Nanobody substitutions against a DUF2642 domain-containing protein

The surface covered by this nanobody was a patch of β-strands and an adjoining loop on a DUF2642 domain-containing protein from Hymenobacteraceae. All structures and outcomes here were predicted by computation, and none was tested by experiment.

Target sequence: MGKRQRRFFQPQIEQEVHQLLGHTIQLVHRQGYMVTGTLQAVQDGVLFVKDGRRHVHPLPLLDVEEIVLDLASDY

Starting nanobody: QVQLVESGGGLVQPGGSLRLSCAASRSLDTMLQVGWYRQAPGKERESVASHVRGFPIKYADSVKGRFTISRDNAKNTVYLQMNSLKPEDTAVYYCTTVDADVDGPSWGQGTQVTVSS

Predicted starting complex, target first:
Amino acid sequence: MGKRQRRFFQPQIEQEVHQLLGHTIQLVHRQGYMVTGTLQAVQDGVLFVKDGRRHVHPLPLLDVEEIVLDLASDY
Amino acid sequence: QVQLVESGGGLVQPGGSLRLSCAASRSLDTMLQVGWYRQAPGKERESVASHVRGFPIKYADSVKGRFTISRDNAKNTVYLQMNSLKPEDTAVYYCTTVDADVDGPSWGQGTQVTVSS
Repeated sequence: MGKRQRRFFQPQIEQEVHQLLGHTIQLVHRQGYMVTGTLQAVQDGVLFVKDGRRHVHPLPLLDVEEIVLDLASDY
Repeated sequence: QVQLVESGGGLVQPGGSLRLSCAASRSLDTMLQVGWYRQAPGKERESVASHVRGFPIKYADSVKGRFTISRDNAKNTVYLQMNSLKPEDTAVYYCTTVDADVDGPSWGQGTQVTVSS
């Protein structure tokens, strides 16, 4: 499969997460579960991720161990 | 698209109290976070009180035990009760929210609090 992916780990997540605002991303929580959705907001150390059912999940930044960004081709 | 209007600021003596109000243009039922920040002259804006749905309320160490964030859902209003005020609390106070239906945080224009003899 020819998809391009960019993976972020701590401390890169803390440094760069604002650049991911508005992108659809996959987040791996330190407890082992994943959340897929659009990064709607980042404030006060919390990420707000809107999933495909339009529910928004608050995720503390320090609890996120990995973020995966799928880079799309040109439209 | 969320409008926030702060009020209740003013001049108060050390040891006094003020209650700040933040009227929101949308129902608080969709707010995932409500909070208060402040900015003193020449300093960076700092979080004072923050409540993220499903998480404990957080306060800055400098205000713990003196400030209380609360809300009245019927009035779409968030409050900051400030007791035992000190000159160091002098700042412009901003209300902020993260709404489930609005991208990015929203901010009010701020209300001035001045604590002085």

Numbering is sequential along each chain, without an antibody scheme. Each mutant was built on and compared with the working design, the best one up to that point.

The first mutant was Q33E+S50D+F55R. In the binder, CDR1 Gln33 had hydrogen-bonded to target Gln43 and rested on Phe48. CDR2 Ser50 had hydrogen-bonded to target Asp44, and Phe55 had covered target Pro58 and Pro60. Introducing the set brought a large decline in predicted binding. No reliable pose emerged, possibly because the new carboxylates were repelled by target Asp44.

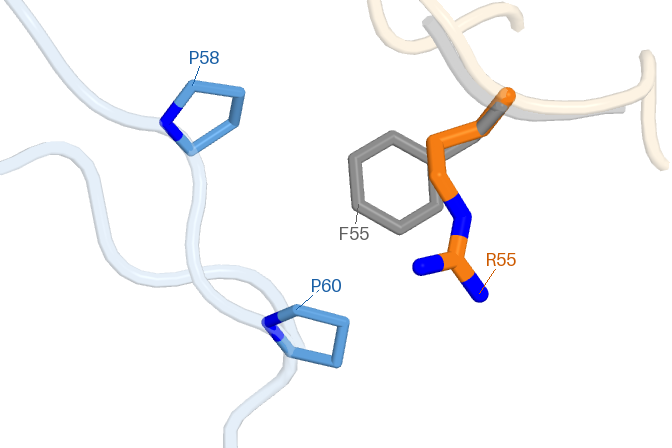
F55R overlaid on the earlier pose near target Pro58 and Pro60, with the old side chain gray, the new one orange and target residues blue. These views use one predicted model apiece and draw its polar contacts as dashes; the text goes by what most predictions agree on, which may be fewer bonds.

V102T+D103Y+G104V altered CDR3, where Val102 and Gly104 had made backbone hydrogen bonds to target Gln40 and Asp103 had grazed it. Relative to the working design, the modelled interaction was much weaker. The binder had no clear placement, and a branched residue replacing glycine may have disrupted the backbone pairing.

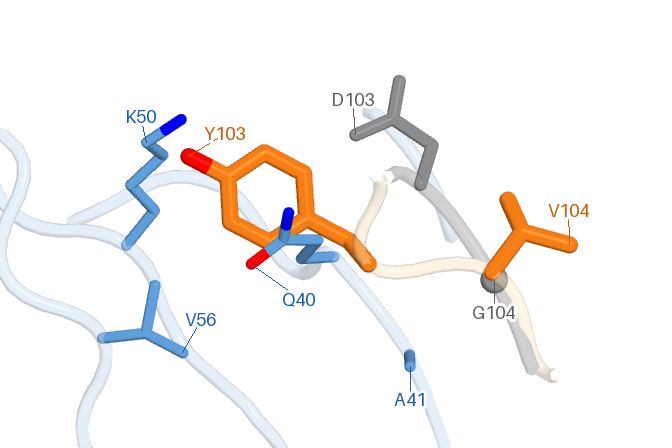
D103Y and G104V overlaid on the earlier pose near target Gln40, Ala41, Lys50 and Val56.

S50Y+V102T replaced the serine bonded to target Asp44 and the valine whose backbone met target Gln40. For predicted binding, the pair was strongly detrimental. The pose was uncertain; tyrosine may have been unable to reproduce serine's short-range bond.

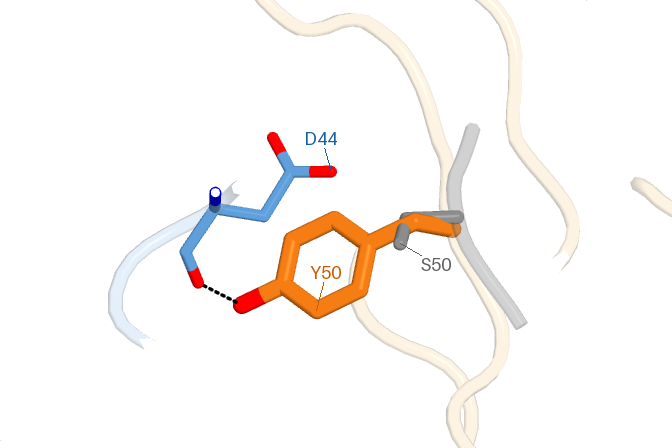
S50Y beside target Asp44.

In V52N+A100P+G104K, binder Val52 had packed against target Phe48 and Pro58, Ala100 had brushed target Gln40, Lys50 and Val56, and Gly104 had paired with Gln40. The mutant showed a large loss of predicted affinity. No convincing complex formed. Polar asparagine probably suited the hydrophobic patch poorly, though either CDR3 substitution could have distorted that loop.

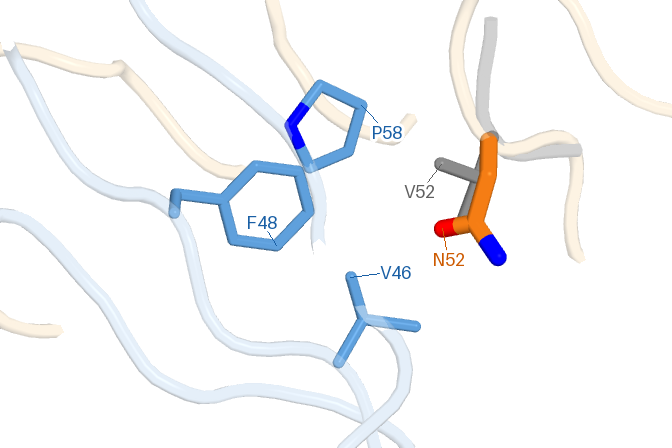
V52N overlaid on the earlier pose near target Val46, Phe48 and Pro58.

L32S+P105D replaced a CDR1 leucine lying on target Phe48 and Val56 and a CDR3 proline against target Gln43. With these applied, computed binding went down sharply. No pose was dependable, plausibly because both substitutions traded nonpolar packing for groups that prefer water.

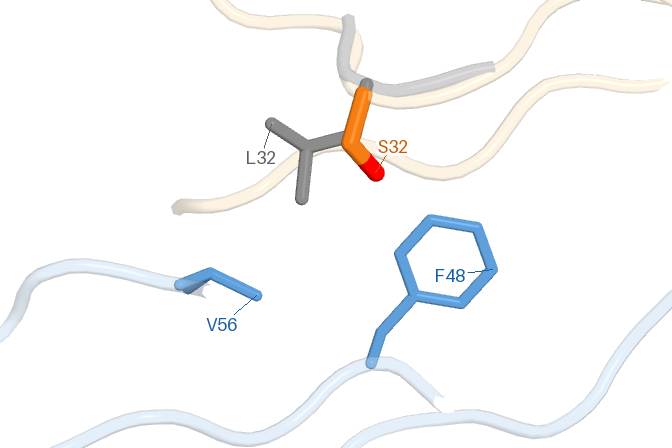
L32S overlaid on the earlier pose near target Phe48 and Val56.

F55S+D103T removed the ring over target Pro58 and Pro60 and the aspartate skimming target Gln40. This gave no real shift in predicted binding. Ser55 held no lasting contact, but Thr103 packed against target Leu21, and target Lys50 gained a hydrogen bond from the Ala100 backbone and a salt bridge from Asp101. These CDR3 gains may have offset the lost ring.

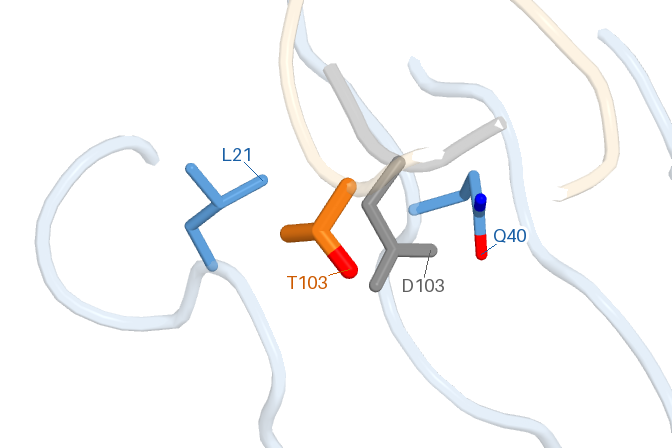
D103T with target Leu21 and Gln40.

T96D+D103A changed CDR3 Thr96, which had hydrogen-bonded to and packed against target Gln43, and Asp103 at the edge of target Gln40. The modelled interaction became far weaker than the working design's. The pose was unresolved, perhaps because Asp96 brought negative charge near target Asp44.

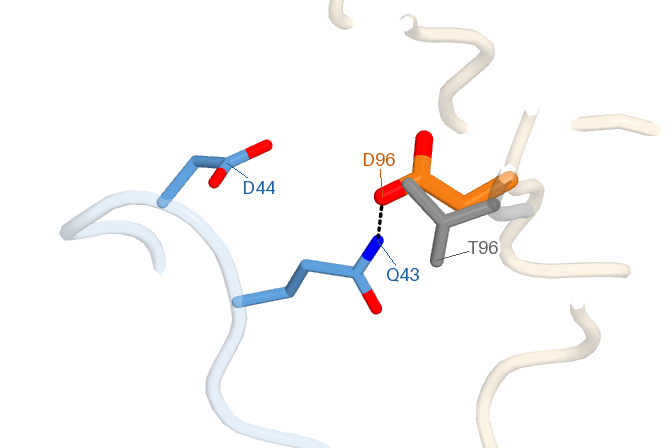
T96D beside target Gln43 and Asp44.

S50A+G104Y took away the hydroxyl bonded to target Asp44 and the glycine paired with target Gln40. As far as predicted binding went, this was detrimental. No trustworthy pose was found. Alanine cannot make serine's side-chain bond, but losing the glycine could equally have been responsible.

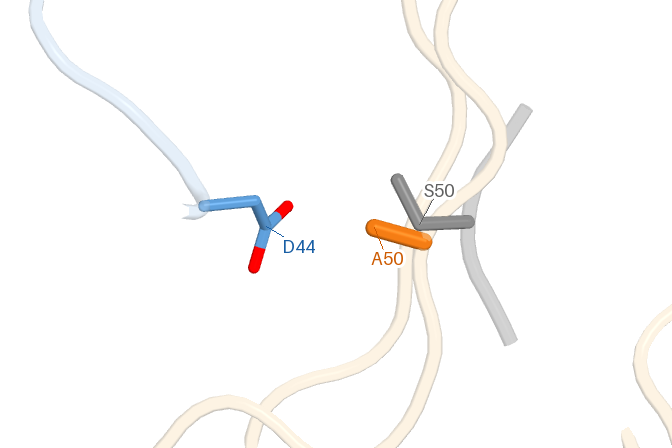
S50A beside target Asp44.

L32V+D103H shortened the leucine on target Phe48 and Val56 and replaced the aspartate grazing target Gln40. The mutant showed a gain in predicted affinity and became the working design. Val32 kept both hydrophobic partners, while His103 lightly touched target Leu21, Gly22, Leu39 and Gln40. The backbones of Asp99 and Ala100 bonded to target Gln40 and Lys50 respectively, and Asp101 formed a salt bridge with Lys50. Better seating of CDR3 may explain the gain, though neither substitution was tried alone.

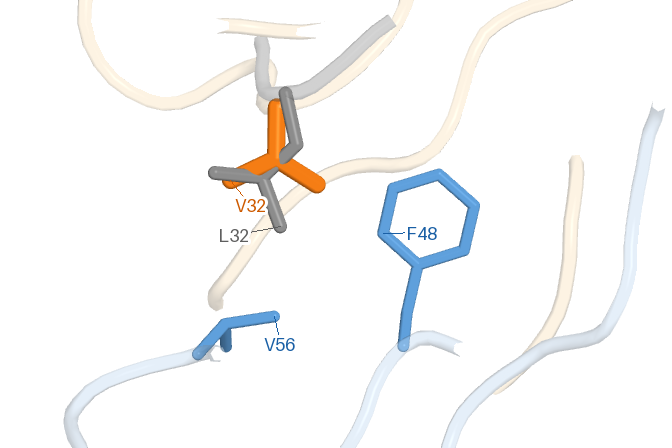
L32V with target Phe48 and Val56.

Q33Y+F55R+H103D came next. Binder Gln33 had been bonding to target Gln43 and Asp44 and resting on Phe48, Phe55 had covered the target prolines, and His103 had made only glancing contacts. Computed binding went up greatly, and this became the working design. Tyr33 packed against target Gln43 and Phe48, while Arg55 lay on both prolines and hydrogen-bonded to the Pro58 backbone. The restored Asp103 packed against target Gln40 and formed a salt bridge with Lys50. Binder Ser47 and Ser50 closed in on target Asp44, and binder Lys58 made a salt bridge to it. Thr96 and Val98 lost some packing and Asp99 its backbone bond, but aromatic packing and charge pairing probably outweighed this. Since F55R was also in the first mutant, its effect seemed to depend on the accompanying substitutions.

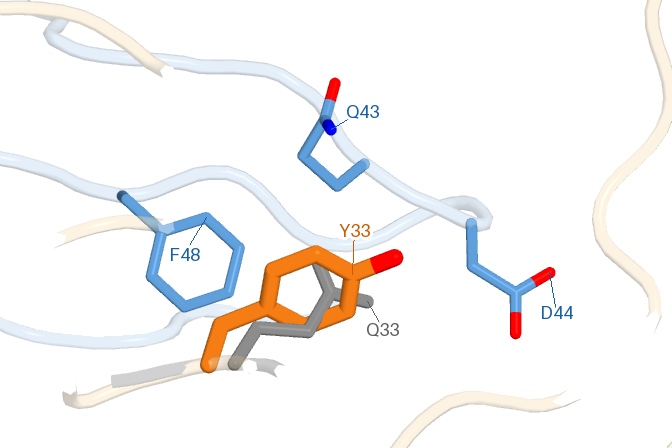
Q33Y with target Gln43, Asp44 and Phe48.

Y33R+V102I replaced the tyrosine on target Gln43 and Phe48 and a valine now only brushing target Gln40 and Lys50. The result was a steep decline in predicted binding. The binder found no definite pose; flexible, charged arginine may have been a poor substitute for a ring against target Phe48.

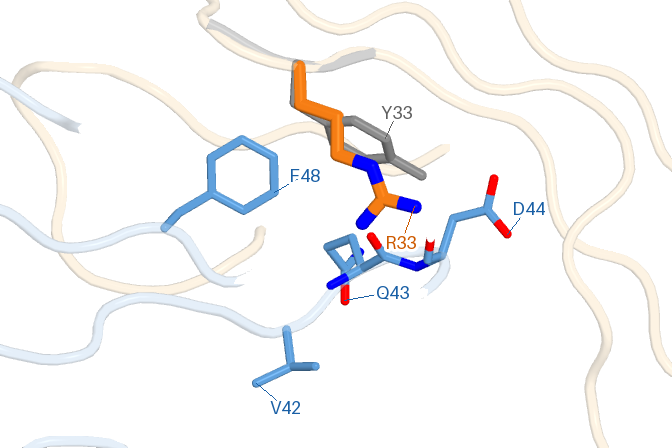
Y33R overlaid on the earlier pose near target Val42, Gln43, Asp44 and Phe48.

A100L+G104I enlarged two CDR3 residues whose backbones had bonded to target Lys50 and Gln40 respectively. Relative to the working design, the predicted interaction was much weaker. No credible pose remained, suggesting that bulk kept the loop from approaching the target closely.

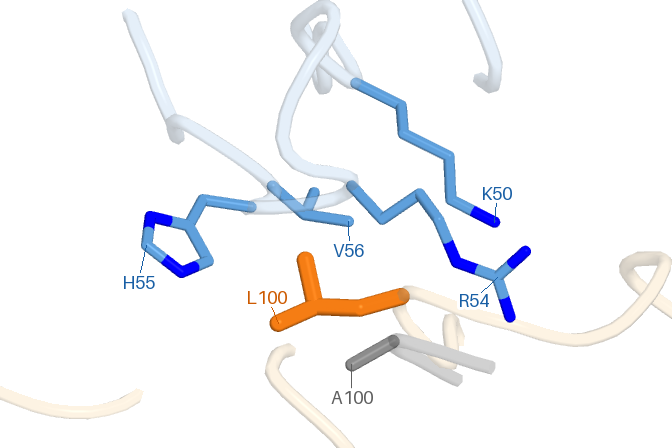
A100L overlaid on the earlier pose near target Lys50, Arg54, His55 and Val56.

R55Y+K58Y replaced the CDR2 arginine on the target prolines and the lysine that had bound both the side chain and backbone of target Asp44. The pair was detrimental to modelled binding. Tyr55 still covered the prolines but lacked the bond to target Pro58, and Tyr58 hardly reached Asp44. Binder Tyr33 and Tyr37 gained hydrogen bonds to Asp44 while Ser47 and Ser50 lost packing there. Neutral hydroxyls apparently did not make up for the lost bonds and salt bridge.

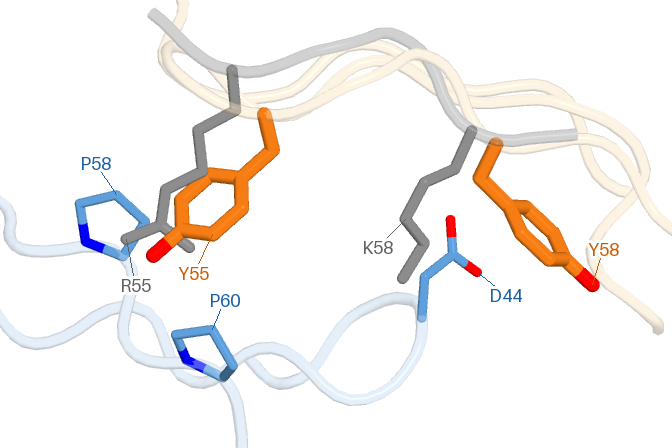
R55Y and K58Y with target Asp44, Pro58 and Pro60.

V32A+Y33K+R55T changed the valine on target Phe48 and Val56, the tyrosine on target Gln43 and Phe48, and the arginine on the prolines. The mutant showed a large loss of expected affinity. Its placement was unreliable, probably because so much packing was removed together.

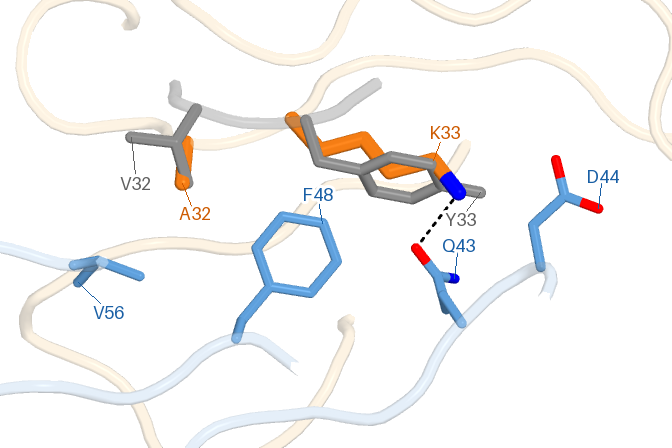
Y33K and V32A with target Gln43, Asp44, Phe48 and Val56.

Y33R+D103F replaced the ring on target Gln43 and Phe48 and the aspartate paired with target Lys50. Predicted binding went down sharply. Arg33 nevertheless kept the packing, bonded to target Gln43 and formed a salt bridge with Asp44. Phe103 lay on target Gly22, Thr38 and Gln40, and binder Asp101 took over Lys50. Binder Tyr37, Ser47 and Ser50 lost interactions with Asp44, which may have mattered, but the contacts did not fully explain so large a drop.

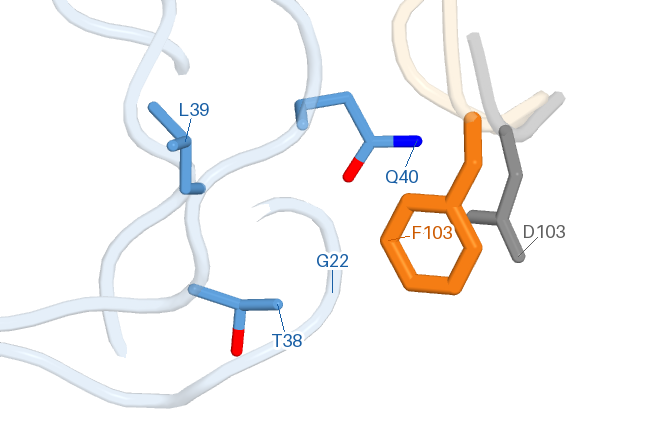
D103F with target Gly22, Thr38, Leu39 and Gln40, the old binder overlaid on the new pose.

Y33R+A100R replaced the same tyrosine and the alanine whose backbone had bonded to target Lys50. Introducing the pair gave a large decline in computed binding. No clear pose emerged. Besides the loss of the ring, Arg100 may have been repelled by target Lys50 and Arg54.

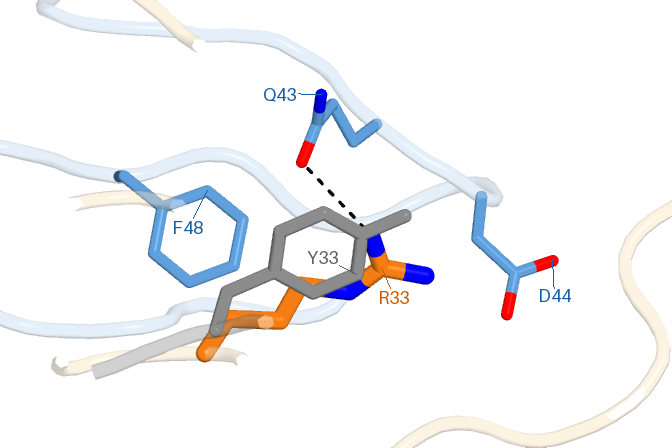
Y33R with target Gln43, Asp44 and Phe48.

The best design overall carried L32V+Q33Y+F55R, with position 103 back at aspartate. It was predicted to bind far better than the start, with moderate confidence in the modelled interface.

Final nanobody: QVQLVESGGGLVQPGGSLRLSCAASRSLDTMVYVGWYRQAPGKERESVASHVRGRPIKYADSVKGRFTISRDNAKNTVYLQMNSLKPEDTAVYYCTTVDADVDGPSWGQGTQVTVSS

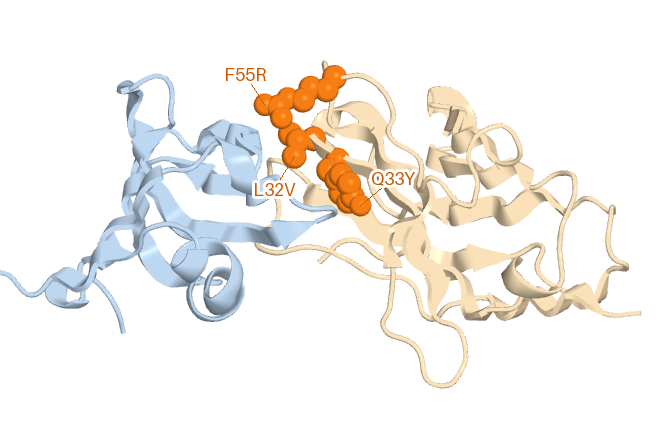
The whole final complex, with the target pale blue, the binder pale orange and side chains that differ from the start as orange spheres.

The predictions favored nonpolar cover around target Phe48 from binder Val32, Tyr33, Val52 and Val98, with Arg55 lying across the target prolines and bonding to the backbone. Target Asp44 was best met by hydrogen-bond donors and a positive charge, supplied by binder Tyr37, Ser50 and Lys58. In CDR3, the favored arrangement had Thr96 bonding to target Gln43, small Ala100 and Gly104 making backbone bonds to target Lys50 and Gln40, and Asp103 pairing with Lys50, although position 103 also tolerated threonine and histidine in earlier designs.

The predictions argued against acidic residues near target Asp44, charged residues at binder position 33, polar residues at 32 or 52, bulk at 100, and any tested replacement of Ser50 or Gly104. Because substitutions always came in groups, these preferences were inferences from the combinations tried.